The target was the hydrogenase maturation factor HypA from Fibrobacter sp.

Target sequence: MHEHHAVQNLVNQAVEKAESKKVVKVCFGLGELVGFDDESIGLYFDQMKSGTLLEGATLEIKHYLPKLQCKDCSLIFEDPDRKFICPSCSSTSLSLKSGKEFFLESIETE

Starting minibinder: QLIEFKVVRAWRFGGVIVYELEAEDDEEDVEVSVIPRSSPDGNNIYFNFIYYEKGEWTIKRYRAKQ

The two are predicted to dock like this:
Amino acid sequence: MHEHHAVQNLVNQAVEKAESKKVVKVCFGLGELVGFDDESIGLYFDQMKSGTLLEGATLEIKHYLPKLQCKDCSLIFEDPDRKFICPSCSSTSLSLKSGKEFFLESIETE
Amino acid sequence: QLIEFKVVRAWRFGGVIVYELEAEDDEEDVEVSVIPRSSPDGNNIYFNFIYYEKGEWTIKRYRAKQ
């Protein structure tokens, strides 16, 4: 599953970042166009933290709304109504500036 | 030439559904997401394709045939 491998990758990064210190909190950043489910991420995290420096750590998932960019007028905008139309010039020629990322935001060590 | 796509998952993004697609060819998977939307007057359905090309995520809009 995409979620399983992605969570494993971030857990590995968190262990490396811990530098042998016990971790008490992990924060993942999740772009909303990634489409991963918070409950599934939490389940995989709980399974993978056992026997590592992350044992007993809590997980926070911070959600990021997508940002679009108009290819005609360069406006960068959020699109809360999911229209996929530039609010300034009505172009439908867009790029996605952010919102498909899943990453290790931070860890908190003892 | 037509390329067949398979929906590998669908999930809700606010008030819309995102369909993640996989091509049925011999190449490595290319991530494509599709978000259908009605036009403001309700007479047309558009598909917003989201895919990675040349270092950026591009959104292209296609109108559904009736």

All structures and binding effects described here were predicted by computation rather than measured in a laboratory.

## Candidate 1

With V7I, F13W, G15D and I59V, predicted binding was improved, and this candidate became the incumbent. In the binder's first strand, Trp13 kept the contacts of Phe13 with target Glu32, Leu33, Pro66 and Arg82, while also reaching target Phe84 and hydrogen bonding to Glu32. Binder Asp15, in a loop, formed a salt bridge with target Arg82, although binder Val16 loosened from that arginine. Binder Val59 preserved the isoleucine's contacts with target Phe84, Leu94 and Ser95, and position 7 stayed off the interface. The larger ring and the new charge pair probably supplied the gain, but neither was tested alone.

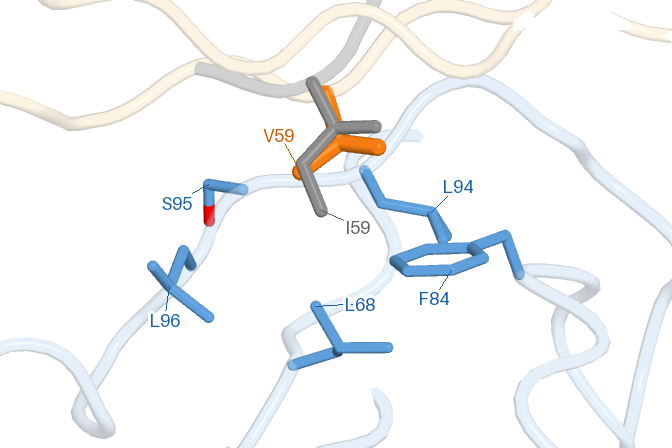
I59V beside target Phe84, Leu94 and Ser95, with the old side chain gray, the new one orange and target residues blue. In every panel, a dashed line is a polar contact in that particular model; some don't hold up in repeat predictions, and the text doesn't count them.

## Candidate 2

The combination E20R, E31Y, K60E and R61Q ranked worse than the incumbent. Binder Arg61 had rested against target Ile85 and Thr92, whereas the shorter glutamine only grazed that region. Binder Arg9 also lost its hydrogen bond to the backbone of target Val34. New packing, of binder Tyr31 against target Lys100 and binder Ile50 against target Leu96, apparently did not compensate.

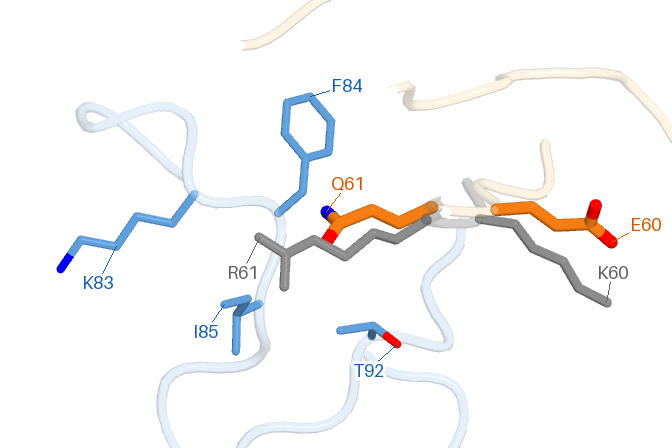
R61Q and K60E near target Ile85 and Thr92.

## Candidate 3

Computed binding went down sharply with E31D, I35F, V59M and K60R. Binder Phe35 and Met59 still met target Phe84, but position 59 lost target Ser95, and binder Trp11 lost target Val34. Binder Arg60 brought a positive charge close to target Lys71. Repulsion there, or crowding around Phe84, may have contributed.

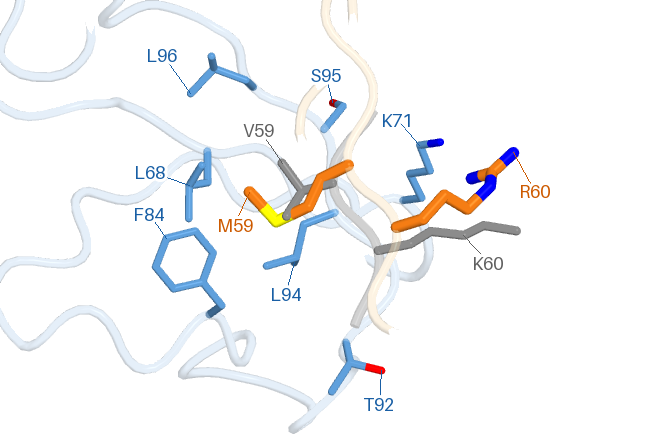
V59M and K60R with target Lys71, Phe84 and Leu94.

## Candidate 4

R9I, W57F, T58I and K60L greatly reduced predicted binding, and no reliable complex emerged. In the incumbent, binder Arg9 hydrogen bonded to the backbone of target Val34 and Gly35, and binder Thr58 to target Lys71. Isoleucine side chains could supply none of these bonds. Phenylalanine also offered less surface than binder Trp57 had laid against target Leu96 and Lys100.

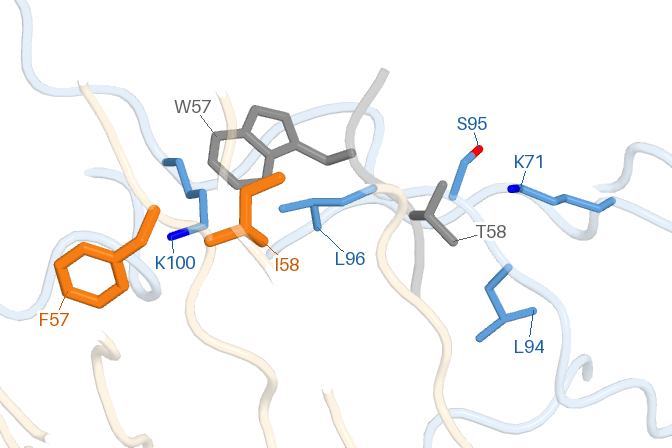
W57F and T58I, overlaid on the incumbent's pose, near target Lys71, Leu96 and Lys100.

## Candidate 5

The candidate carrying W11V, T58H, V59I and R61H ranked far worse. Its placement was uncertain, so only the old contacts offered clues. Binder Trp11 had covered target Leu33, Val34 and Gly35, a stretch of loop that valine was probably too small to span. The histidines also replaced the binder's partners for target Lys71, Ile85 and Thr92.

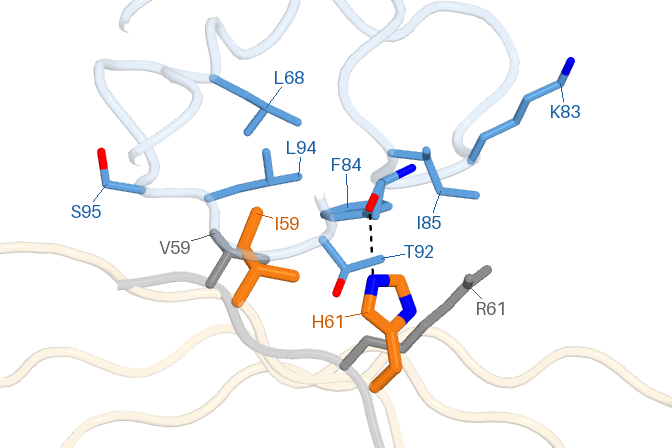
V59I and R61H among target Phe84, Ile85, Thr92 and Leu94.

## Candidate 6

After E20P, S33Q, W57Y and R61K, computed binding went far down, leaving no dependable model of the interface. Proline lacks a backbone amide hydrogen and may have disturbed the binder's second strand. Shrinking binder Trp57, which had lain against target Leu96 and Lys100, was another possible cost.

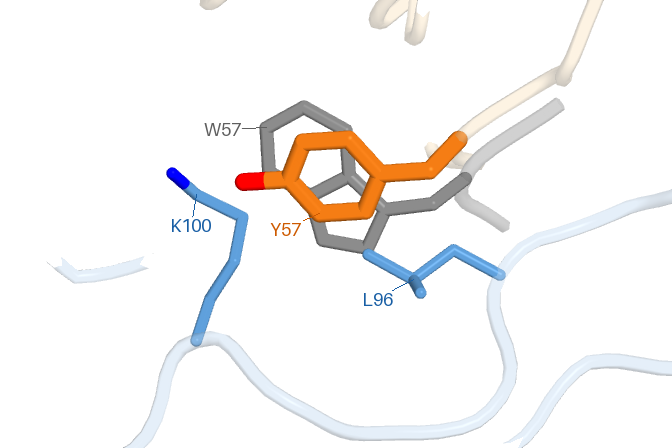
W57Y beside target Leu96 and Lys100.

## Candidate 7

Predicted binding was much reduced by W11Q, R37H, N48F and V59I, and the new contacts could not be established. The binder gave up the Trp11 ring, along with the long Arg37 side chain that had hydrogen bonded to the backbone of target Asp81 and Arg82. Phenylalanine in place of binder Asn48 may also have crowded target Phe84.

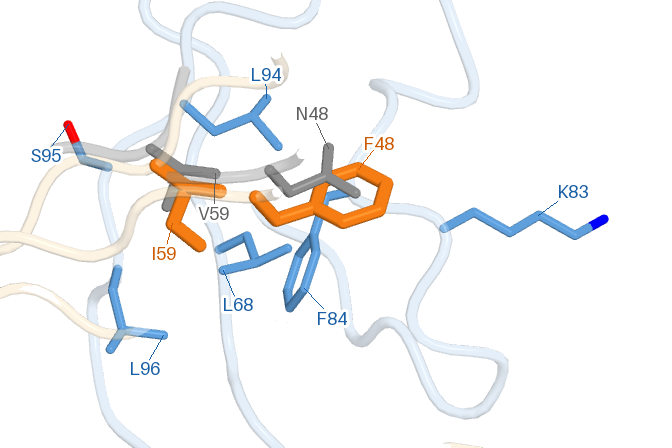
V59I and N48F near target Phe84, Leu94 and Leu96.

## Candidate 8

W13E, D15G, E56D and V59I together ranked far worse, with no trustworthy binding geometry. Glutamate put a negative charge where binder Trp13 had touched target Glu32, which plausibly traded packing for repulsion. Glycine at binder position 15 removed the charge that had paired with target Arg82.

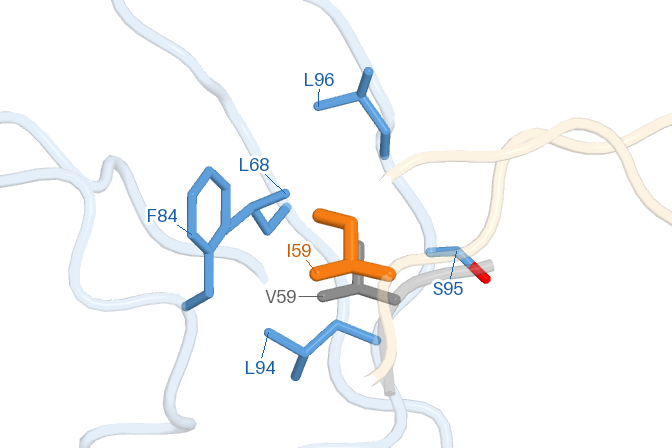
V59I with target Leu68, Phe84 and Leu94.

## Candidate 9

With R9H, R37H, E56D and V59G, computed binding went down steeply, and the binder could not be placed with confidence. The histidines were probably too short to reach the target backbone as both arginines had. Glycine removed the side chain that binder Val59 had set against target Phe84 and Leu94, and may have loosened the binder's fifth strand.

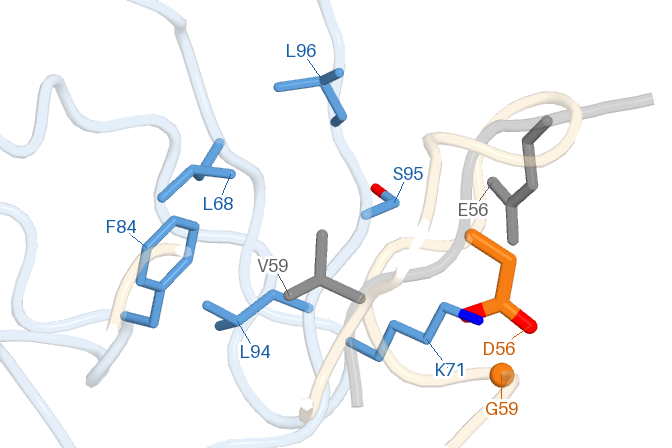
V59G and E56D, superimposed on the incumbent's pose, near target Lys71, Phe84 and Leu94.

## Candidate 10

The substitutions D15W, V16W, E20W and I35E strongly reduced predicted binding and left the arrangement of the complex unresolved. Tryptophan could not replace the salt bridge from binder Asp15 to target Arg82. Glutamate also introduced a charge where binder Ile35 had met the ring of target Phe84, probably a poor match for that nonpolar surface.

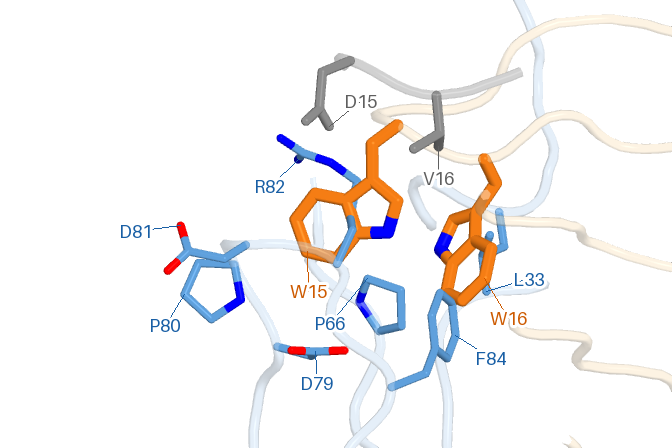
D15W and V16W, laid onto the incumbent's pose, around target Asp81, Arg82 and Phe84.

## Candidate 11

R9N, E31Y, N48V and V59M gave a candidate that ranked worse. Binder Asn9 only brushed target Gly35, losing the arginine's hydrogen bonds to that loop. Binder Val48 kept contact with target Phe84, and binder Met59 additionally reached target Leu68. The lost bonds may have outweighed the extra packing.

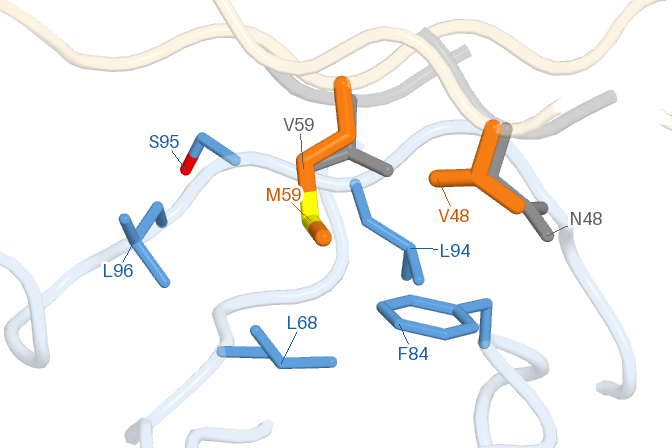
V59M and N48V beside target Leu68, Phe84 and Leu94.

## Candidate 12

Computed binding went down with D15E, E56D, K60M and R61P. Both acidic substitutions conserved charge, yet binder Glu15 lost the salt bridge to target Arg82 and binder Asp56 the one to target Lys71, suggesting that side-chain length mattered. Binder Pro61 retained target Thr92 but not Ile85, while binder Arg37 shifted its hydrogen bonding to the backbone of target Lys83.

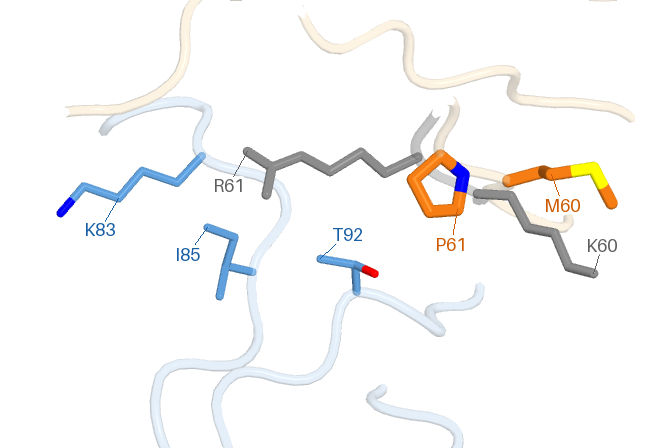
R61P and K60M near target Lys83, Ile85 and Thr92.

## Candidate 13

Bearing W11Q, W13D, D15W and V59K, this candidate ranked far worse and yielded no credible complex. It lacked both first-strand tryptophans and the Asp15 charge that had engaged the target's loops. Binder Lys59 also brought a charge to the site facing target Phe84 and Leu94, where burial would probably be costly.

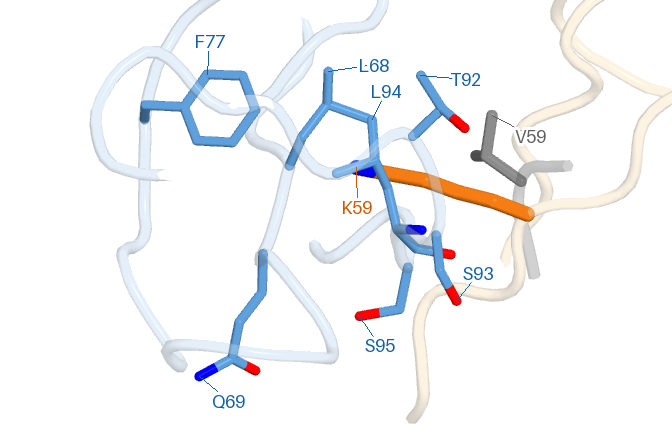
V59K, overlaid on the incumbent's pose, near target Leu68, Leu94 and Ser95.

## Candidate 14

D15E, R37E, T58I and K60L reduced predicted binding by a wide margin. Binder Glu15 again failed to pair with target Arg82. Binder Glu37, unable to donate the arginine's hydrogen bonds to the target backbone, merely skimmed target Lys83, and binder Ile58 lost the hydrogen bond to target Lys71. The combined loss of polar contacts was the likely cause.

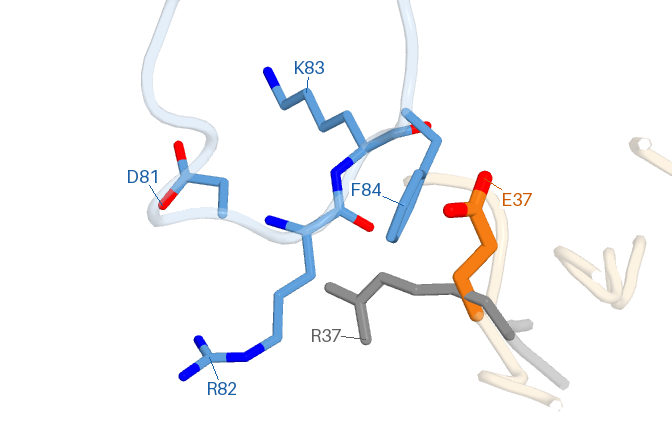
R37E beside target Asp81, Arg82 and Lys83.

## Candidate 15

With E20L, S33I, I35V and R37K, computed binding went up greatly, making this the new incumbent. In the binder's third strand, Ile33 lay against target Lys100, which serine had scarcely reached; a lysine's hydrocarbon stem can suit such a nonpolar neighbor. Binder Val35 kept contact with target Phe84. Binder Lys37 retained the hydrogen bond to the backbone of target Asp81 and leaned on target Arg82 despite their like charges. Binder Leu20 made no lasting contact.

Elsewhere, binder Trp11 gained a hydrogen bond to the backbone of target Glu32, and binder Ile50 met target Leu96. Binder Arg9 reached target Phe36 while losing its bond to Gly35. These changes suggested a better overall fit, attributable to no single substitution.

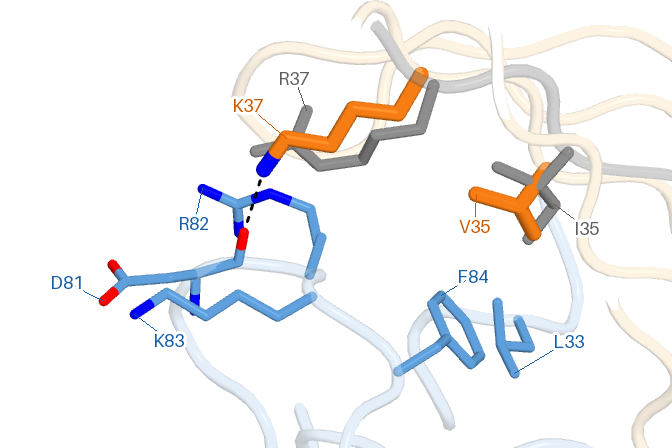
R37K and I35V with target Asp81, Arg82 and Phe84.

## Candidate 16

Against the new incumbent, W11M, E31Q, E56Q and V59F ranked far worse, and no convincing bound arrangement was found. The glutamines removed the charges that had paired with target Lys100 and Lys71. Methionine could not reproduce the hydrogen bond of binder Trp11, and binder Phe59 may have been too bulky beside target Phe84 and Leu94.

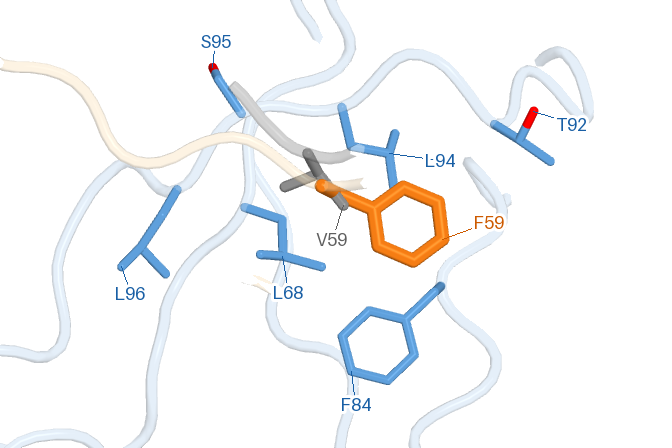
V59F among target Leu68, Phe84 and Leu94.

## Candidate 17

D15G, I33S, K37R and V59I, all returns to starting residues, greatly reduced predicted binding. Binder Gly15 lost the salt bridge to target Arg82, and binder Ser33 exchanged packing against target Lys100 for a hydrogen bond. Binder Thr58 also lost its bond to target Lys71. Gains, including binder Arg37 bonding to the backbone of target Arg82 and binder Ile59 reaching target Leu96, apparently did not make up the difference.

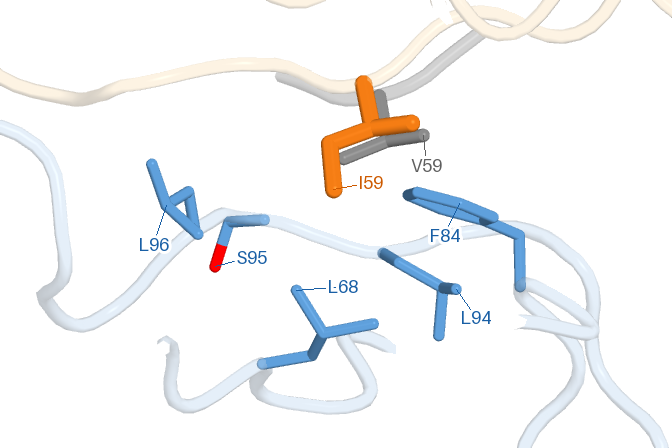
V59I beside target Phe84, Leu94 and Leu96.

## The resulting design

Candidate 15 was the best overall and ranked far better than the starting binder, with a confidently predicted interface. It carried V7I, F13W, G15D, E20L, S33I, I35V, R37K and I59V.

Final sequence: QLIEFKIVRAWRWGDVIVYLLEAEDDEEDVEVIVVPKSSPDGNNIYFNFIYYEKGEWTVKRYRAKQ

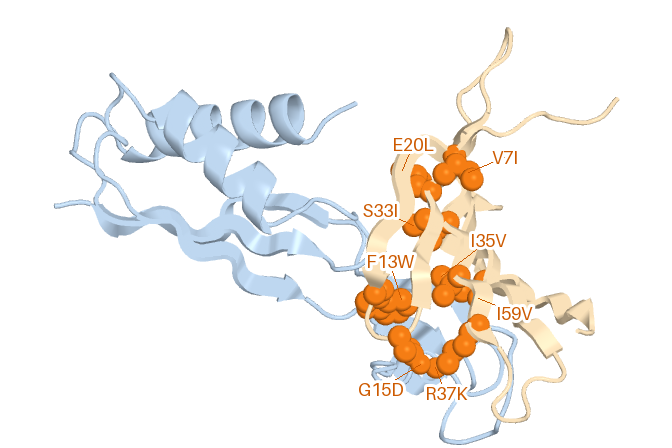
The whole final complex, with the target pale blue, the binder pale orange and side chains that differ from the start as orange spheres.

## What the target wanted

Because substitutions always came in groups, preferences at single positions remained inferences. The predictions favored tryptophans at binder positions 11 and 13, against the target loop from Glu32 to Gly35, with binder Arg9 as a long hydrogen-bond donor to its backbone. Around target Phe84, they favored modest side chains on the binder: Val35, Asn48, Ile50 and Val59. Binder Trp57 and Val59 combined nonpolar packing with backbone hydrogen bonds to target Leu96 and Leu94, respectively.

The favored polar contacts matched the target's basic residues: binder Asp15 with target Arg82, binder Glu56 and Thr58 with target Lys71, and binder Glu31, alongside nonpolar Ile33, with target Lys100. Long basic side chains at binder positions 37 and 61 reached the backbone of target Asp81 and Lys83.

The predictions disfavored combinations that shrank the tryptophans, shortened Arg9, changed the length or charge of the paired acids, or put proline in a strand. They also went against candidates with bulky or charged residues at binder positions 35 and 59, or with glycine at 59.